# Designing a minibinder against a DUF4911 domain-containing protein

The target was a bacterial DUF4911 domain-containing protein.

Target sequence: MKKSYEFLIQSKREDIDFINKIVEAYEGAGVVRTLDPIKGIISVISTDDFKDFMRDVLVDLGKKWVDLEIIEEGAWKGTL

Starting binder sequence: SNKSPQEVLLIIVEILKKAGLPREIIRRVIDRVLDEVDPKNESEEDRKKLERYYKEAKELAKEYKKANQ

Modelled complex:
């Protein structure tokens, strides 16, 4: 059974849609949830199998394409 | 047109997704654009890179559809 893995992200409100659509392009690797659309806080839910891949995607996005900081990451606890 | 680098990349992704390309191929295209284009750089060179990627995406989608029909 695959374990879920979460990235908690601080970004900008205007970048949320772009981040969502890029992550969505990797179907099965992660799902984006917007936690605070005004403050730009989002959660990316991935798996143990894809967490390193997803981290690389998020880091690459944050180099020059969007404002993105991984606040916290770890095993997903199932609720927020 | 006067589309931003983010908008162009999203258009490229949509073209490839609608053509049904495997996730791994779409990933490689995204990775190349993210790495080789600086969205803050308004140089003609970066503009031409984006146009090249867009044209390549259209050609790839066209060939993929033919191969799967």
């Amino acid at each position: 059974m695959k374990k879920s893995y979460e990235f908690l992200i601080q970004s900008k409100r205007e970048d949320i849609d772009f981040i969502n659509k890029i992550v969505e392009a990797y179907e099965g690797a992660g799902v984006v949830r917007t936690l605070d659309p005004i403050k730009g806080i989002i959660s990316v839910i991935s798996t143990d199998d894809f967490k390193d891949f997803m981290r690389d995607v998020l880091v690459d996005l944050g180099k020059k394409w969007v404002d993105l900081e991984i606040i916290e990451e770890g095993a997903w606890k199932g609720t927020l | 047109s006067n589309k931003s680098p983010q908008e162009v990349l999203l258009i490229i992704v949509e073209i490839l997704k609608k053509a049904g390309l495997p996730r791994e191929i779409i990933r490689r295209v995204i990775d190349r654009v993210l790495d080789e284009v600086d969205p803050k750089n308004e140089s003609e060179e970066d503009r031409k890179k984006l146009e090249r990627y867009y044209k390549e995406a259209k050609e790839l989608a066209k060939e993929y559809k033919k191969a799967n029909q």

Every structure and binding outcome described here was predicted by computation, not measured.

1. The starting binder served as the first template, the best design so far, against which a variant was judged. Asp35Trp changed a residue in the binder's second helix whose backbone hydrogen-bonded to target Lys64. The swap was predicted to be tolerated, without gain, and the template stayed. Tryptophan kept the bond, probably because a backbone contact depends little on the side chain.

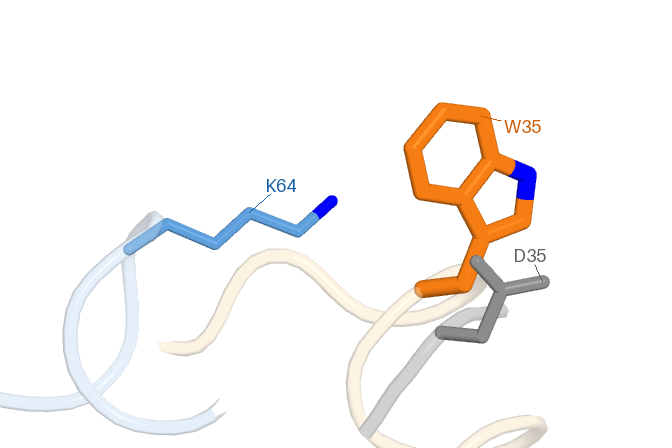
Asp35Trp beside target Lys64, with the old side chain gray, the new one orange and the target's residues blue. These views use one predicted model apiece and draw its polar contacts as dashes; some don't hold up in repeat predictions, and the text doesn't count them.

2. Leu9Tyr + Asp35Ala altered the same aspartate and a first-helix leucine nestled against target Phe18, Ile22 and Trp65. This variant was predicted to bind much more weakly and was dropped. Tyrosine kept those partners and reached target Leu61, while binder Leu34 lost its contact with Leu61 and its backbone bond to Trp65. The larger ring may have crowded Leu34, although neither swap was tested alone.

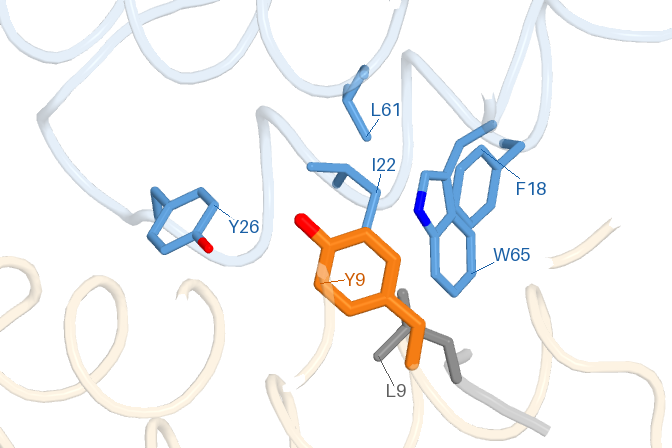
Leu9Tyr among target Phe18, Ile22, Tyr26, Leu61 and Trp65.

3. Leu10Met replaced a first-helix leucine lying against target Phe18, Lys21 and Ile22. Predicted binding hardly changed, so the template stood. Methionine lost Ile22, while binder Glu14 gained a salt bridge to target Lys21, perhaps offsetting the loss.

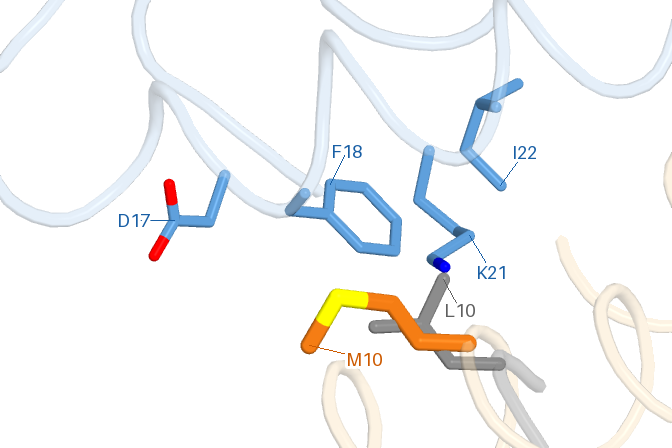
Leu10Met with target Asp17, Phe18, Lys21 and Ile22.

4. Leu9Gln + Leu10Arg + Asp31Arg + Leu34Phe changed both leucines facing target Phe18 and Ile22, and two second-helix residues: Asp31, near target Asp60, and Leu34, against target Leu61 and Trp65. The combination was predicted to be severely damaging and was discarded. No reliable binding arrangement emerged. Putting polar side chains on a hydrophobic patch was a plausible cause.

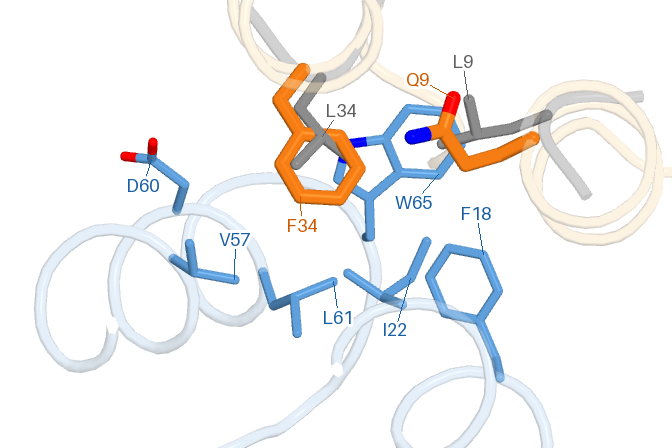
Leu34Phe and Leu9Gln with target Phe18, Ile22, Leu61 and Trp65.

5. Leu9Lys + Leu10Phe replaced only the two leucines covering target Phe18 and Ile22. Predicted binding was far weaker, and the leucines stayed. Again the binder could not be placed with confidence. Burying lysine's charge would probably be costly, though the bulkier phenylalanine may have contributed.

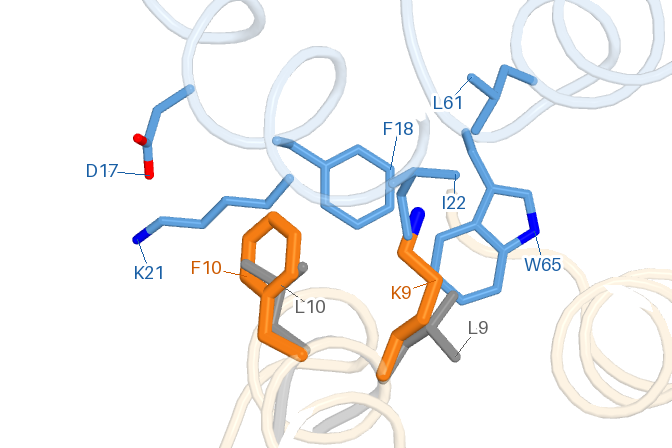
Leu9Lys + Leu10Phe laid onto the template's pose, near target Phe18, Lys21, Ile22 and Trp65.

6. Val37Met + Lys40Asp lay in the loop after the second helix. Val37 touched target Trp65 and made backbone hydrogen bonds to it and to target Lys64, which Lys40 only grazed. The pair was predicted to be damaging and was not kept. Methionine lost the bond to Trp65, as did binder Gln6, and Asp40 made no lasting contact. The loop may have fitted less well around Trp65.

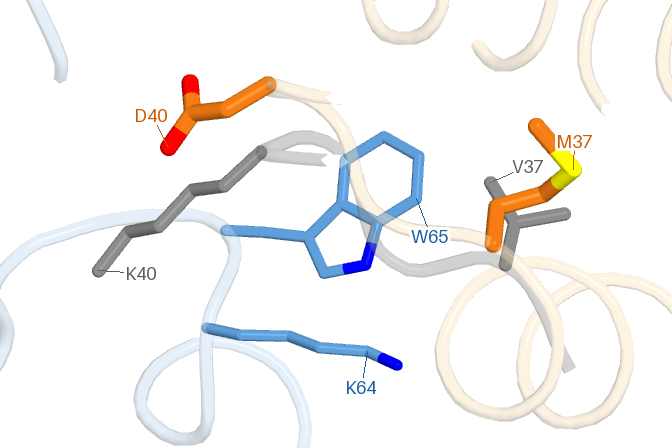
Val37Met + Lys40Asp beside target Lys64 and Trp65.

7. Arg27Phe + Asp31Thr changed the second helix, where Arg27 rested on target Tyr26 and Phe53, and Asp31 sat near the like charge of target Asp60. The variant was predicted to bind more tightly and became the template. Phe27 kept both aromatic partners and added target Glu27, while Thr31 hydrogen-bonded to Tyr26 through backbone and side chain. These contacts and the removal of an acid could each have helped, although binder Asp35 now lay close to Asp60.

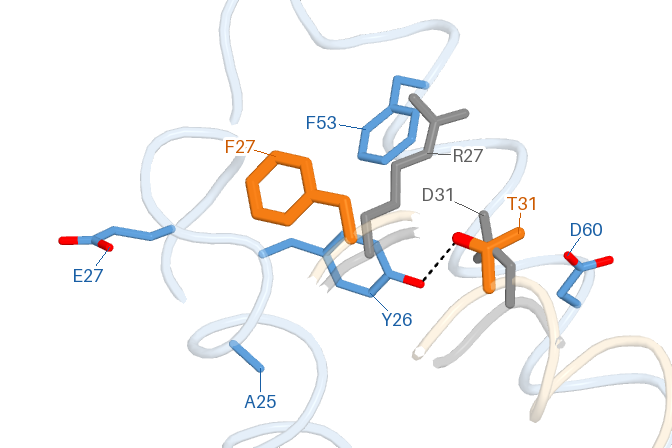
Arg27Phe + Asp31Thr with target Tyr26, Glu27, Phe53 and Asp60.

8. Ile11Glu + Phe27Arg replaced a first-helix isoleucine with no steady target contact and the ring touching target Tyr26, Glu27 and Phe53. Weaker binding was predicted, and the template was retained. Arginine lost the Glu27 contact, and Glu11 stayed off the interface. That pointed to position 27, though an indirect effect of Glu11 remained possible.

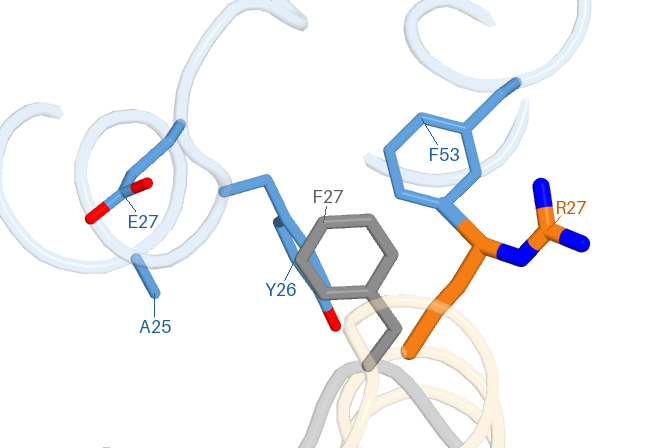
Phe27Arg near target Ala25, Tyr26, Glu27 and Phe53.

9. Pro5Leu + Phe27Val exchanged that same ring and a first-helix proline resting on target Trp65. Together the swaps were predicted to be very damaging, and both were rejected. Leu5 still touched Trp65, and Val27 kept target Tyr26 and Phe53 but not Glu27. Such modest contact changes did not explain so large a drop; valine's low preference for helices may have played a part.

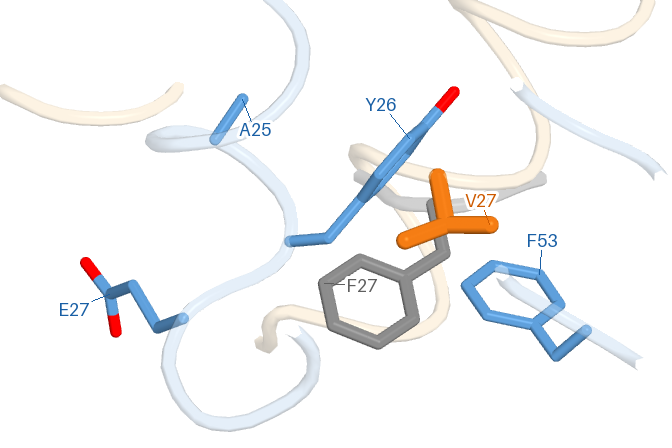
Phe27Val near target Ala25, Tyr26, Glu27 and Phe53.

10. Phe27Ala + Leu34Phe removed the ring beside target Tyr26, Glu27 and Phe53 and enlarged the leucine against target Leu61 and Trp65. The variant was predicted to bind more weakly and was set aside. Ala27 touched only Tyr26. Phe34 added target Asp60 and moved its backbone bond from Trp65 to Lys64, while binder Ile30 lost target Ile22. Either reduced packing at 27 or crowding at 34 could have been responsible.

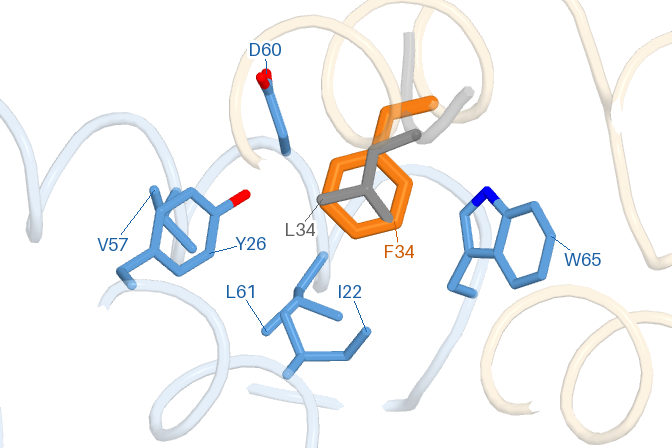
Leu34Phe among target Ile22, Asp60, Leu61 and Trp65.

11. Ile30Phe enlarged a second-helix residue seated against target Ile22, Ala25 and Tyr26. This single swap was predicted to be damaging, so isoleucine stayed. The ring kept Ile22 but traded the other two for target Val57 and Leu61. Binder Leu9 lost target Phe18 and Ile22, and binder Gln6 lost its bond to target Trp65, suggesting that the extra bulk displaced the first helix.

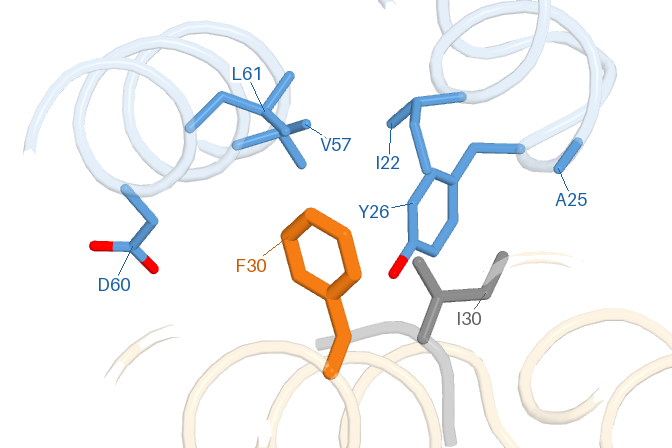
Ile30Phe among target Ile22, Ala25, Tyr26, Val57 and Leu61.

12. Pro5Leu, now alone, replaced the proline on target Trp65. It was predicted to weaken binding and was not adopted. Leucine still met Trp65, and binder Lys40 gained contact with target Lys64, so the contacts offered no clear explanation. Proline's rigid ring may suit the start of this helix. The milder loss than in variant 9 implied that Phe27Val had added harm there.

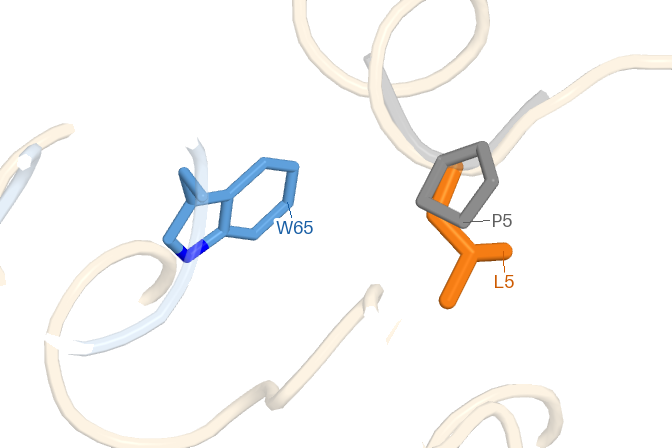
Pro5Leu beside target Trp65.

13. Phe27His put a smaller, polar ring in place of the one touching target Tyr26, Glu27 and Phe53. The swap was predicted to be advantageous and entered the template. Histidine lay against Tyr26 and Phe53 and also hydrogen-bonded to Tyr26. Combining ring packing with a polar bond probably suited this tyrosine, which offers both an aromatic face and hydrogen-bonding groups.

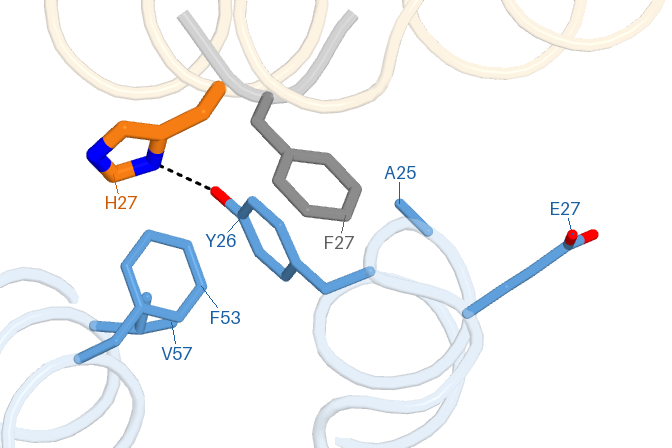
Phe27His with target Tyr26, Glu27, Phe53 and Val57.

14. His27Ala + Asp35Arg + Glu36Asp + Pro39Ala spanned the second helix and loop. His27 had engaged target Tyr26 and Phe53, Asp35 had bonded to target Lys64, Glu36 had no steady partner, and Pro39 had touched target Lys64 and Trp65. Tighter binding was predicted, and all four swaps joined the template. Arg35 formed a salt bridge with target Asp60, and Ala39 made a backbone-to-backbone bond with Lys64, plausibly using the amide hydrogen that proline lacks. Asp36 only brushed Lys64. The gains may have outweighed Ala27's reduced contacts, but no swap could be credited alone.

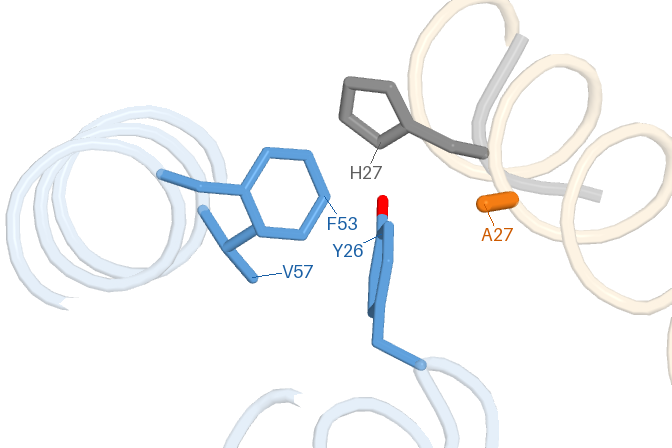
His27Ala near target Tyr26, Phe53 and Val57.

15. Pro5Trp + Arg23Tyr + Val33Ile + Asp36Glu involved both helices. Pro5 and Val33 touched target Trp65, Arg23 lay on target Glu27, and Asp36 grazed target Lys64. The set was predicted to be tolerated, leaving the template unchanged. Trp5 scarcely reached Trp65, while the other three kept their partners. A new contact between binder Leu50 and Trp65 may have compensated.

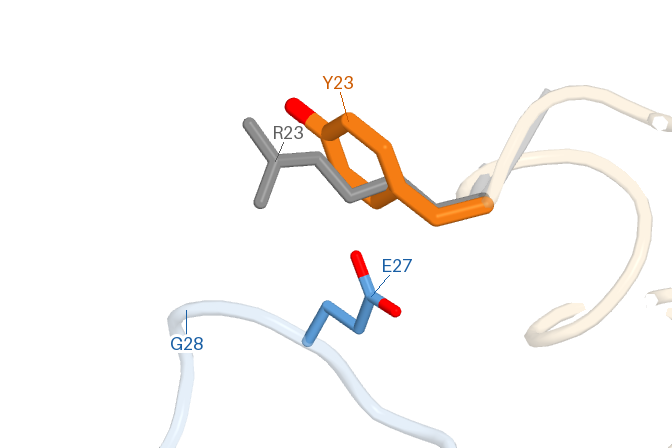
Arg23Tyr beside target Glu27 and Gly28.

16. Val33Met + Asp38Gln changed the valine against target Trp65 and a loop aspartate against target Lys64. Predicted binding stayed about level, and neither swap was carried forward. Methionine largely withdrew from Trp65, while glutamine kept Lys64. Neither close packing at 33 nor a negative charge at 38 seemed essential.

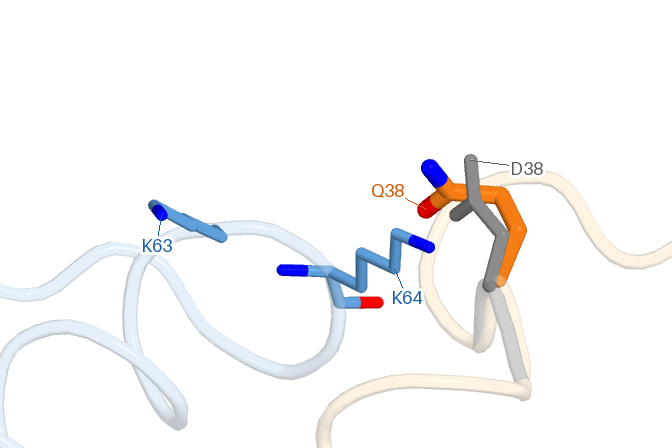
Asp38Gln beside target Lys63 and Lys64.

17. Val13Leu + Val37Trp + Asp38Glu + Ala39Tyr enlarged a first-helix valine that skimmed target Ala25 and three loop residues that held target Lys64 and Trp65. The variant was predicted to bind far more weakly and was discarded. Leu13 settled against Ala25, but Trp37 lost the backbone bond to Trp65, Glu38 barely reached Lys64, and Tyr39 had no steady contact. The large rings probably kept the loop's backbone from its partners.

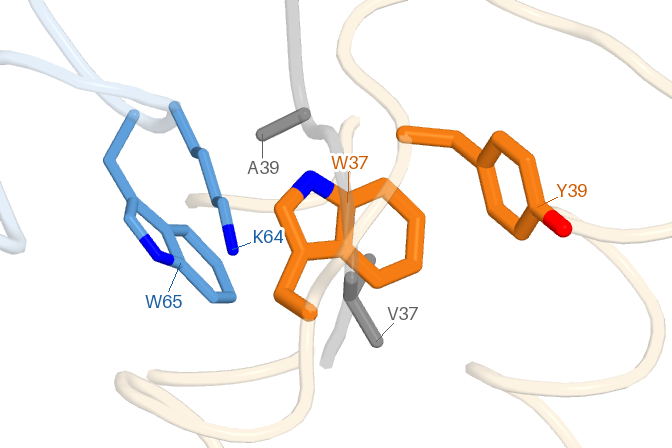
Val37Trp and Ala39Tyr with target Lys64 and Trp65.

18. Ala27Met lengthened the alanine resting on target Tyr26. The swap was predicted to be damaging, and alanine remained. Methionine added target Phe53, but binder Gln6 lost a hydrogen bond to target Asp15, perhaps through a small shift of the binder. Reaching Phe53 was evidently not enough to improve a design.

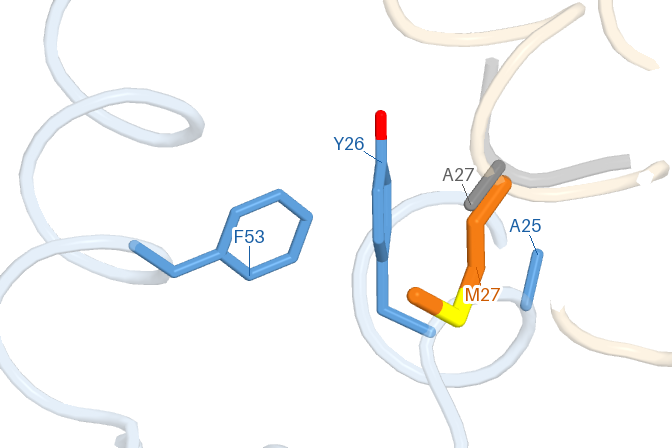
Ala27Met near target Ala25, Tyr26 and Phe53.

The best design overall was variant 14, predicted to bind far more tightly than the start, with a confidently modelled interface. Relative to the start, it carried Arg27Ala + Asp31Thr + Asp35Arg + Glu36Asp + Pro39Ala.

Final binder sequence: SNKSPQEVLLIIVEILKKAGLPREIIARVITRVLRDVDAKNESEEDRKKLERYYKEAKELAKEYKKANQ

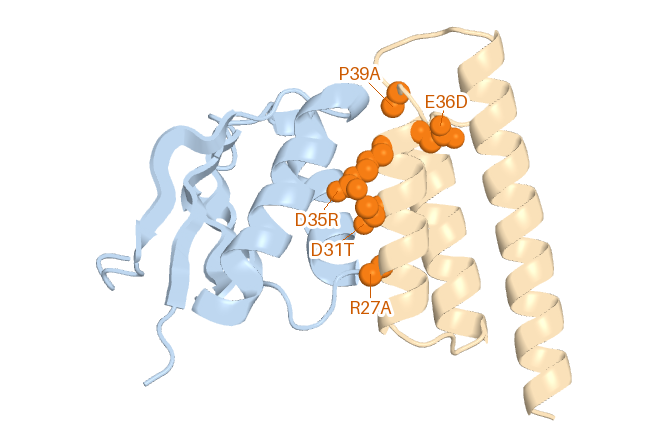
The whole final complex, with the target pale blue, the binder pale orange and side chains that differ from the start as orange spheres.

The predictions favored a core of medium-sized aliphatic side chains: binder Leu9, Leu10, Ile30 and Leu34, covering target Phe18, Ile22, Leu61 and Trp65. Methionine was tolerated at 10, but every variant with an aromatic or charged residue in this core fared worse, although only Ile30Phe was tested alone. At binder position 5, proline was preferred to leucine.

Beside the core, they favored matched polar partners, each seen in a combination: threonine at 31 to hydrogen-bond with target Tyr26, and arginine at 35 to pair with target Asp60. At binder position 27, histidine outperformed phenylalanine and alanine outperformed methionine, but histidine and alanine were never compared in isolation. Binder positions 23, 33, 36 and 38 accepted some variation.

In the binder's loop, the predictions favored compact residues, Val37 and Ala39, whose backbones bonded to target Trp65 and Lys64, followed by Lys40, which formed a salt bridge with target Asp67 in the final design. The changes to avoid were extra bulk or charge in the core and large side chains that cost the loop its backbone hydrogen bonds.